# Side-chain requirements of a helical minibinder against TsaE

A tyrosine, lying among acidic residues in a helical part of the protein, was the most distinctive residue of the site examined on TsaE, a tRNA threonylcarbamoyladenosine biosynthesis protein from Gammaproteobacteria. From there the site extended across neighbouring loops to a stretch of β-sheet. All structures and binding outcomes described here were computed, and none was tested by experiment.

Target sequence: MNQSRTFEPADESGTMALGAELAELFAGGGIVYLSGDLGAGKTTLVRGLLRALGFSGRVKSPSYGLIESYTIDGRDIHHLDLYRLGHGEEIAYLGLEDLLSQDSLLLVEWPERGEGWLPAPDWRVRIDDRAGGGRSITVQQTKESTQSA

Starting sequence of the 64-residue minibinder: QSIADLERQFEFAVRRYMRYKRYVWRRLREGGRISPEEKERYYEILARQHERIYELAAELLARQ

Predicted complex (target, then binder):
Amino acid sequence: MNQSRTFEPADESGTMALGAELAELFAGGGIVYLSGDLGAGKTTLVRGLLRALGFSGRVKSPSYGLIESYTIDGRDIHHLDLYRLGHGEEIAYLGLEDLLSQDSLLLVEWPERGEGWLPAPDWRVRIDDRAGGGRSITVQQTKESTQSA
Amino acid sequence: QSIADLERQFEFAVRRYMRYKRYVWRRLREGGRISPEEKERYYEILARQHERIYELAAELLARQ
Repeated sequence: MNQSRTFEPADESGTMALGAELAELFAGGGIVYLSGDLGAGKTTLVRGLLRALGFSGRVKSPSYGLIESYTIDGRDIHHLDLYRLGHGEEIAYLGLEDLLSQDSLLLVEWPERGEGWLPAPDWRVRIDDRAGGGRSITVQQTKESTQSA
Repeated sequence: QSIADLERQFEFAVRRYMRYKRYVWRRLREGGRISPEEKERYYEILARQHERIYELAAELLARQ
């Protein structure tokens, strides 16, 4: 059974605030796919989430390194950006199997570029343009109690 | 951010860099010809991952 919630932030500040709400939603860890066009606000959501969890350092786009990792009070958060991925096989050399233990959180931007090489998501976050302005952000839980997150 | 948290991030960064570097070396030695654009992309990825290691090392040293 899928649970879905839709949010309509008007600007970057609203998107940051939504990221903070997602920190609570994703407190149990898991895998989150972040979809949307370039500039839609995916990295802004991640920044909002990390700041809400207490990360005080710089939050950089991982597009050049493919992945950035954060540890906050012993909890691991991994931010993967596949925009510059050349071949799916490259994902196998990022060590994801070592990253998915405990209550860790894996946030994946541009997951479609890694099709066939990524673990199945626990959540999908889709950012779309809204008729009349702003964004429509849908957060959907894709796994239930019968599977590990 | 605790020293333990920074040490864990450093461990991730080093293992990631070493694994990805092995992939790139394998592609350059075993694969067919690699376009200049693809080679540049590999080196940019490696450079960023390597830079992250030094950033974390510097932060750890500042905490001593």

The binder met the target with two helices. Early in helix 1, binder Asp5, Arg8, Gln9, Phe12 and Arg16 faced the target's strands and the turn between them. Further along, binder Arg19, Tyr20, Tyr23 and Arg26 faced the acidic region around that tyrosine, target Tyr93. Helix 2 lay against target residues Tyr64 to Glu68 and the loop bearing Arg84. Each mutant was made from the best design so far, called the template, and compared with it.

## Tyr42→Ser

Replacing Tyr42 in binder helix 2 with serine was predicted to impair binding, and the starting design remained the template. The tyrosine had only grazed target His87 and Glu90, and the serine made no lasting contact. Elsewhere, binder Asp5 and Arg8 lost their packing against target Ile72 and Thr71, respectively, while binder Arg19 gained packing against target Tyr93. These distant changes suggested that the large ring helped to set how the binder sat.

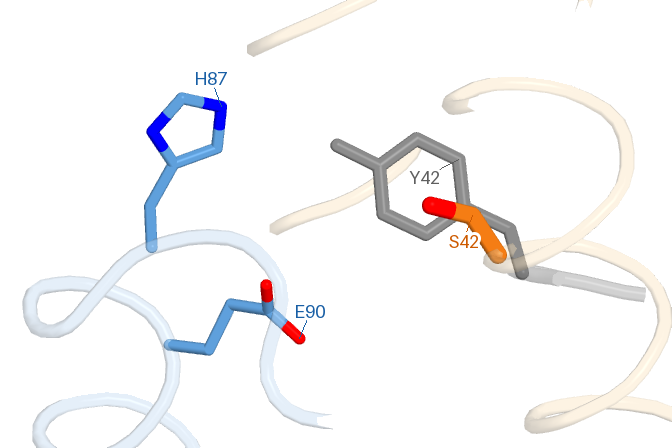
Tyr42→Ser near target His87 and Glu90, with the old side chain in gray, the new one in orange and target residues in blue. Here and below, any dashes link polar atoms that lie close in one sampled model; some don't hold up in repeat predictions, and the text doesn't count them.

## Arg48→Asn

Computed binding went up when Arg48 in helix 2 became asparagine, and this mutant became the template. The arginine had rested against target Tyr64 and Gly65 and formed a salt bridge with Glu68. Asparagine kept the packing and exchanged the salt bridge for a hydrogen bond to the Gly65 backbone. A short amide may have suited the accessible backbone of a glycine better than a long, flexible cation did, especially as binder Arg52 already paired with target Glu68.

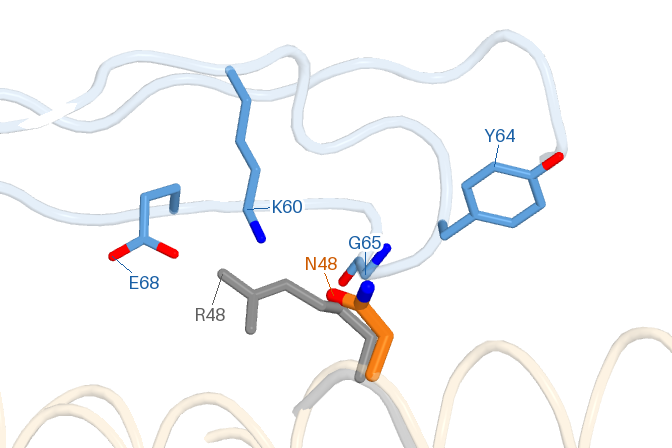
Arg48→Asn with target Lys60, Tyr64, Gly65 and Glu68.

## Arg19→Asp

The Arg19→Asp mutant, altered in helix 1, scored far below the template and was discarded. Arginine had lain against target Gly95 and formed a salt bridge with Asp98. The mutant could not be placed reliably on the target, so its contacts were unknown. A likely cause was the charge reversal, which would have set a carboxylate against an already acidic surface.

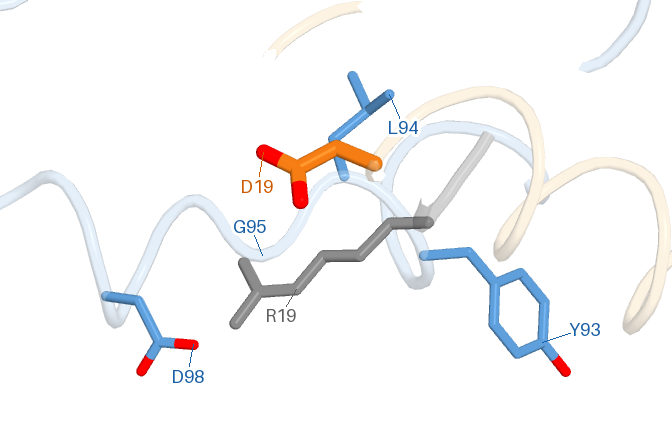
Arg19→Asp with target Tyr93, Leu94, Gly95 and Asp98.

## Tyr42→Trp

Tryptophan at binder position 42 was predicted to improve binding and was carried forward alongside Asn48. The contacts did not explain the gain. Tyrosine had merely brushed target Glu90, tryptophan found no steady partner, and binder Ile45 lost its packing against target Gly65. Taken with the serine mutant, the result suggested that aromatic bulk helped indirectly, perhaps by supporting the arrangement of the binder's helices.

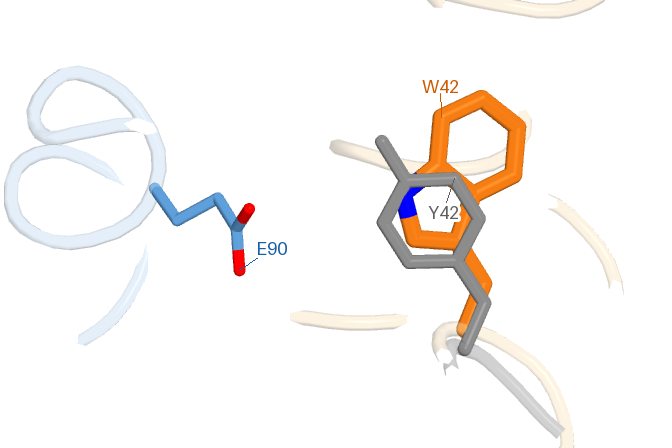
Tyr42→Trp with target Glu90.

## Glu55→Gln

Changing Glu55 in helix 2 to glutamine left computed binding essentially unchanged, and the template was kept. Neither side chain engaged the target consistently, which probably explained why removing a negative charge brought no benefit despite the acidity of the site.

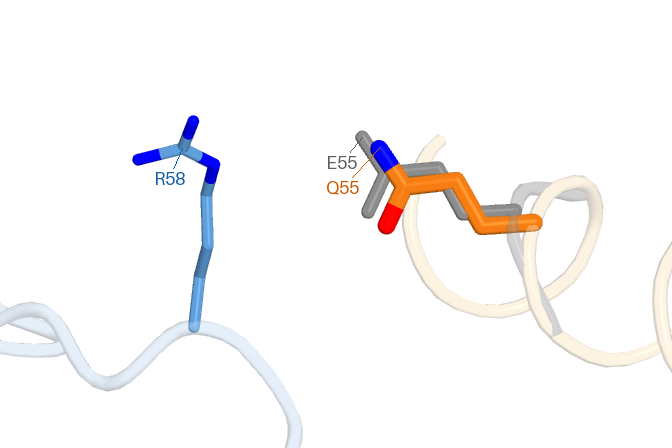
Glu55→Gln with target Arg58.

## Asp5→Gln

Computed binding fell sharply when Asp5, near the start of helix 1, became glutamine, and the mutation was rejected. Aspartate had packed against target Thr71 and Ile72 and hydrogen-bonded to the backbone of Asp73 and Gly74, despite the like charge on Asp73. Glutamine retained only the Thr71 packing.

The losses extended to its neighbours: binder Gln1 lost its hydrogen bond to the target Thr71 backbone, and binder Arg8 and Gln9 no longer packed against target Thr71 and Tyr70, respectively. A salt bridge gained between binder Arg19 and target Glu97 did not compensate. The short carboxylate, well suited to accepting hydrogen bonds from backbone amides, appeared to have fastened this end of the helix to the turn.

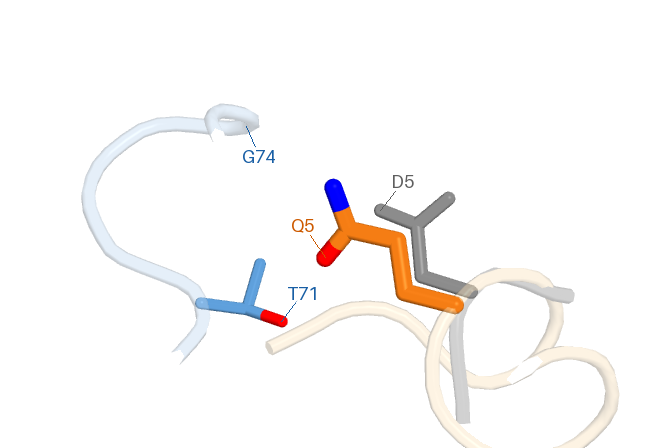
Asp5→Gln with target Thr71 and Gly74, the old binder superimposed on the new pose.

## Arg16→Val

With valine in place of Arg16 in helix 1, the mutant scored about level with the template and was not adopted. Valine preserved the packing against target Ile67 but could not reproduce the hydrogen bond to Ser69. Meanwhile, binder Arg19 moved from target Gly95 to Leu94, packing against it and bonding to its backbone. Either the Ser69 bond contributed little or this rearrangement offset its loss.

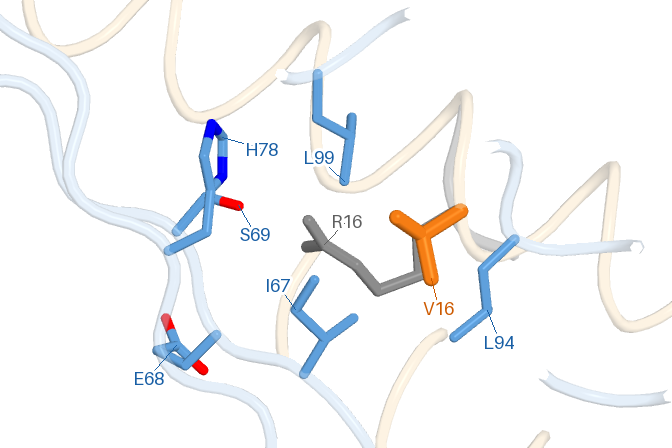
Arg16→Val with target Ile67, Glu68, Ser69, His78, Leu94 and Leu99.

## Asp5→Tyr

Tyrosine at binder position 5 was predicted to impair binding severely, so aspartate stayed. The ring touched target Thr71, but the Ile72 packing and the backbone bonds to Asp73 and Gly74 disappeared. Binder Arg8 also lost packing against target Thr71 and Asp76, as did binder Gln9 against target Tyr70. New contacts arose further along the helix, from binder Phe12 and Arg15 to target Asp98 and from binder Arg16 to the target Leu94 backbone. The helix seemed to have shifted on losing its hold on the turn, without finding an equivalent attachment.

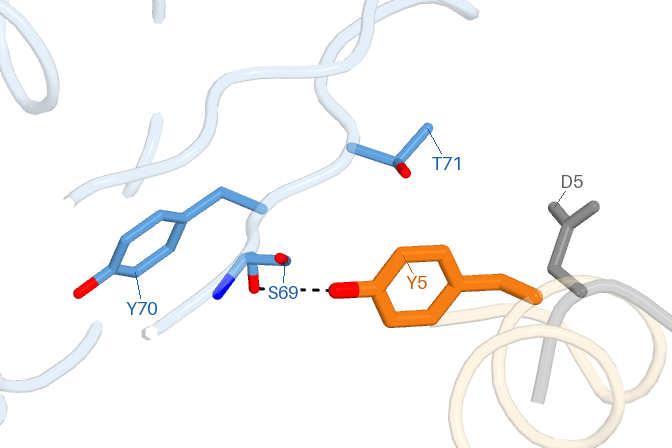
Asp5→Tyr with target Ser69, Tyr70 and Thr71, the old binder overlaid on the new pose.

## Arg26→Phe

The Arg26→Phe mutation in helix 1 made no appreciable difference to computed binding and was set aside. Arginine had formed a salt bridge with target Glu89 and a hydrogen bond with Tyr93, whereas phenylalanine simply packed against Tyr93. Binder Glu38 also came near the like charge of target Glu90. Aromatic packing apparently served about as well as the polar interactions it replaced.

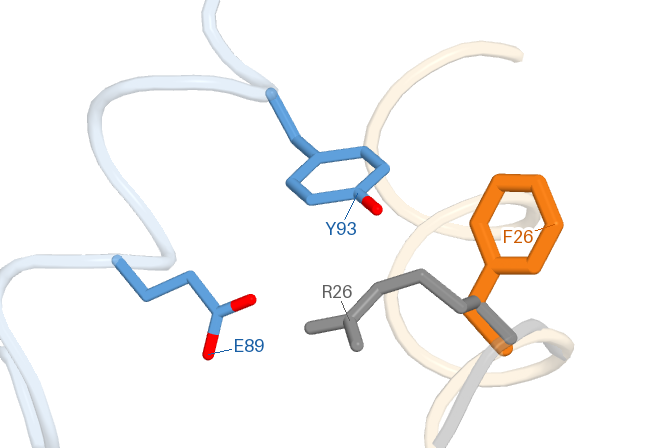
Arg26→Phe with target Glu89 and Tyr93.

## Arg19→Lys

Computed binding held steady when binder Arg19 became lysine, and the template kept its arginine. Lysine reproduced both the packing against target Gly95 and the salt bridge with Asp98, while binder Glu38 again approached target Glu90. Set beside the aspartate mutant, this implied that positive charge mattered more at position 19 than the particular group carrying it.

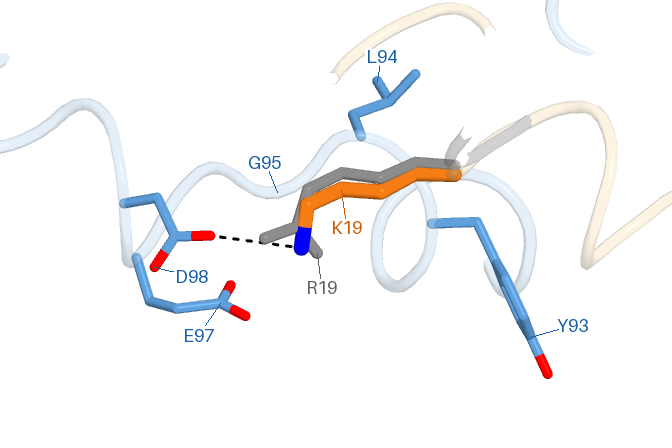
Arg19→Lys with target Tyr93, Leu94, Gly95, Glu97 and Asp98.

## Asp5→Ile

The mutant with isoleucine at binder position 5 scored far below the template and was dropped. This nonpolar side chain could not bond to the backbone of the turn and touched only target Thr71. Binder Arg8 and Gln9 lost the same packing as in the tyrosine mutant, and new salt bridges from binder Arg15 to target Asp98 and from binder Arg19 to target Glu97 did not make up the deficit. An amide, an aromatic ring and a branched hydrocarbon had now fared alike, pointing to the loss of aspartate's backbone bonds as the shared cause.

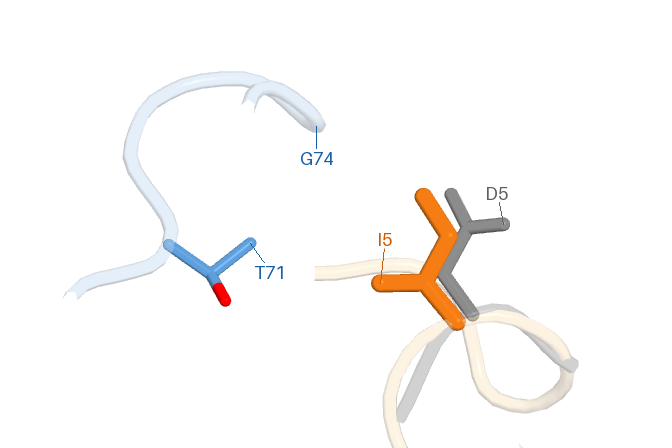
Asp5→Ile with target Thr71 and Gly74, the old binder superimposed on the new pose.

## Ile45→Val

Shortening Ile45 in helix 2 to valine had little effect on predicted binding, and the template stood. Both residues packed against target Leu66, although binder Tyr20 lost its own contact with that leucine in the mutant. The smaller branched side chain seemed sufficient for this hydrophobic spot.

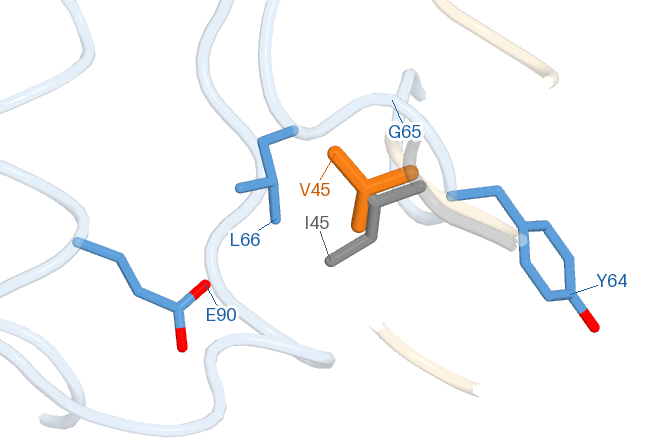
Ile45→Val with target Tyr64, Gly65, Leu66 and Glu90.

## Tyr23→Trp

Computed binding went down steeply with tryptophan in place of Tyr23 in helix 1, and the tyrosine was retained. Either ring lay against target Glu89, Glu90 and Tyr93. Binder Tyr20 lost contact with target Leu66, and binder Glu38 drew close to target Glu90, but each change had also occurred in neutral mutants. The contacts therefore did not account for so large a fall. The bulkier indole may have fitted this surface poorly.

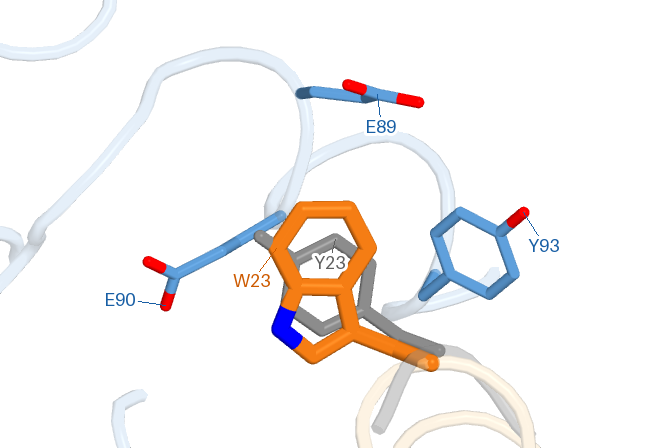
Tyr23→Trp with target Glu89, Glu90 and Tyr93.

## Arg22→Phe

Phenylalanine in place of Arg22 in helix 1 scored on a par with the template and was not carried forward. Both side chains leaned against target Tyr93. Because the arginine had made no salt bridge with the target, its role was probably to cover the ring, which phenylalanine could also do.

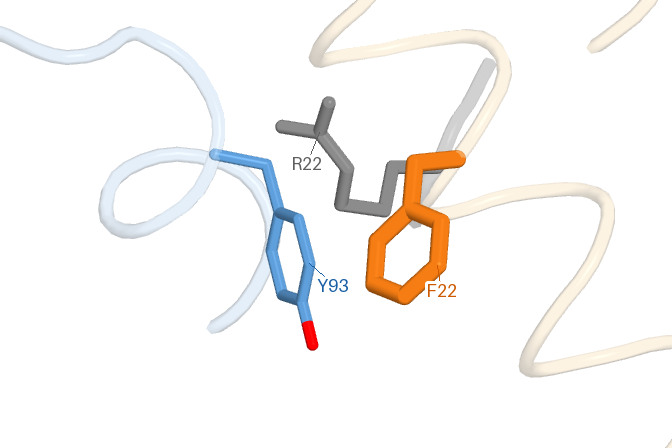
Arg22→Phe with target Tyr93.

## Phe12→Tyr

Converting Phe12 in helix 1 to tyrosine was predicted neither to improve nor to impair binding, so phenylalanine remained. The ring kept its place against target Ser69, Asp76, His78 and Leu99, and the added hydroxyl formed a hydrogen bond with Asp76. That bond may only have repaid the cost of removing water from the polar groups.

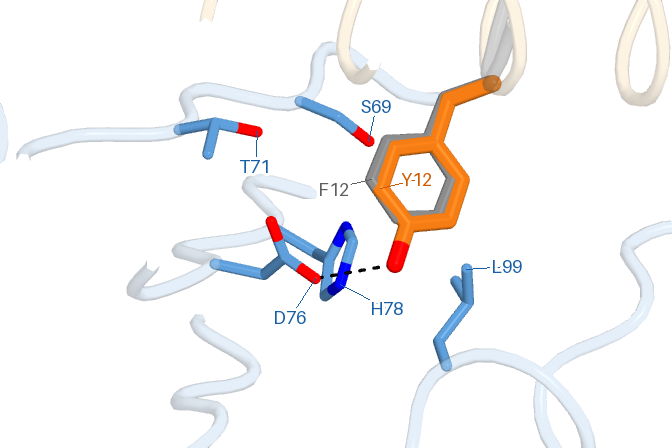
Phe12→Tyr with target Ser69, Thr71, Asp76, His78 and Leu99.

## Glu55→Asp

Computed binding stayed much the same when binder Glu55 was shortened to aspartate, and the template was unchanged. Like glutamate and glutamine, aspartate made no persistent contact with the target, consistent with a position outside the interface.

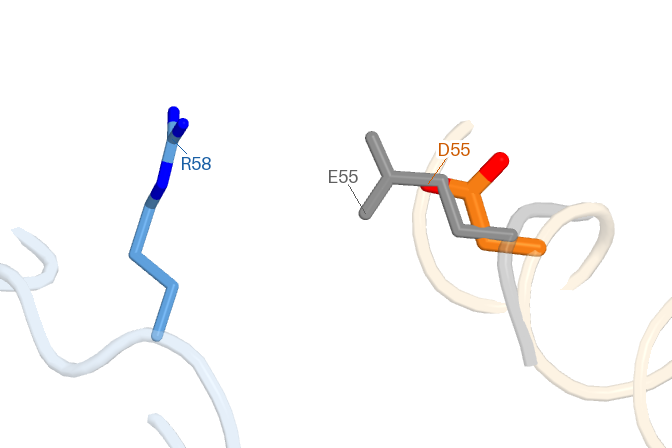
Glu55→Asp with target Arg58.

## Arg16→His

Histidine at binder position 16 scored above the template and was adopted. It preserved arginine's packing against target Ile67 and hydrogen bond to Ser69, and added packing against Leu99. Binder Ile45 regained contact with target Gly65, while binder Arg19 left target Gly95 and bonded to the Leu94 backbone. A similar shift of Arg19 had accompanied the neutral valine mutant, so the gain more plausibly came from the compact ring, which combined a polar bond with broader hydrophobic contact.

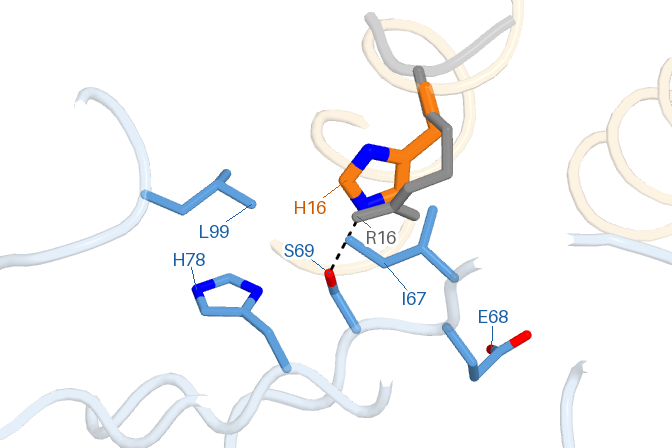
Arg16→His with target Ile67, Glu68, Ser69, His78 and Leu99.

## Arg48→Asn, Tyr42→Trp and Arg16→His combined

The best design carried these three mutations and scored far above the starting design, with a confidently predicted interface.

Final sequence: QSIADLERQFEFAVRHYMRYKRYVWRRLREGGRISPEEKERWYEILANQHERIYELAAELLARQ

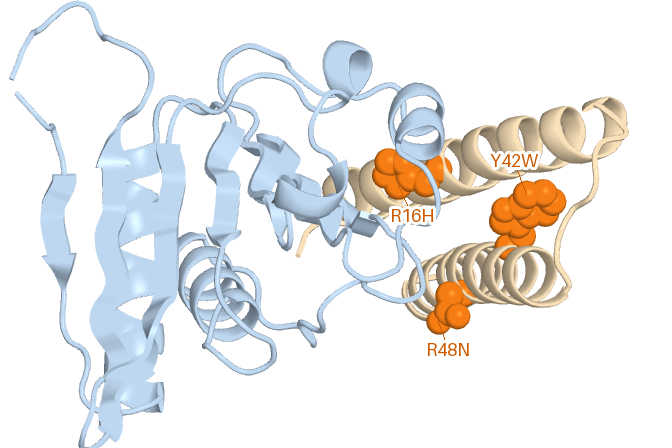
The final complex, with the target in pale blue, the binder in pale orange and the side chains that differ from the start as orange spheres.

## What the predictions favoured against TsaE

The clearest preferences lay in binder helix 1. The predictions favoured aspartate at position 5, bonded to the backbone of target Asp73 and Gly74, and arginine or lysine at position 19, paired with target Asp98. At position 23, against target Glu89, Glu90 and Tyr93, they strongly preferred tyrosine to tryptophan. Over the strands and target Leu99, histidine was the best residue tried at position 16, and either phenylalanine or tyrosine served at position 12.

In helix 2, they favoured a large aromatic residue at position 42, despite its lack of steady target contact, and asparagine over arginine at position 48. In the final model that asparagine still packed against target Tyr64, although its bond to Gly65 did not persist. Isoleucine and valine both suited position 45. Binder Arg41, Glu44 and Arg52 formed salt bridges with target Glu90, Arg84 and Glu68, respectively, but their importance was not tested.

Binder positions 22 and 26 each accepted arginine or phenylalanine beside target Tyr93, and position 55 was indifferent to the changes tried. The changes to avoid, according to the predictions, were replacing the aspartate at position 5, placing an acid at 19, enlarging the ring at 23 and shrinking residue 42 to serine.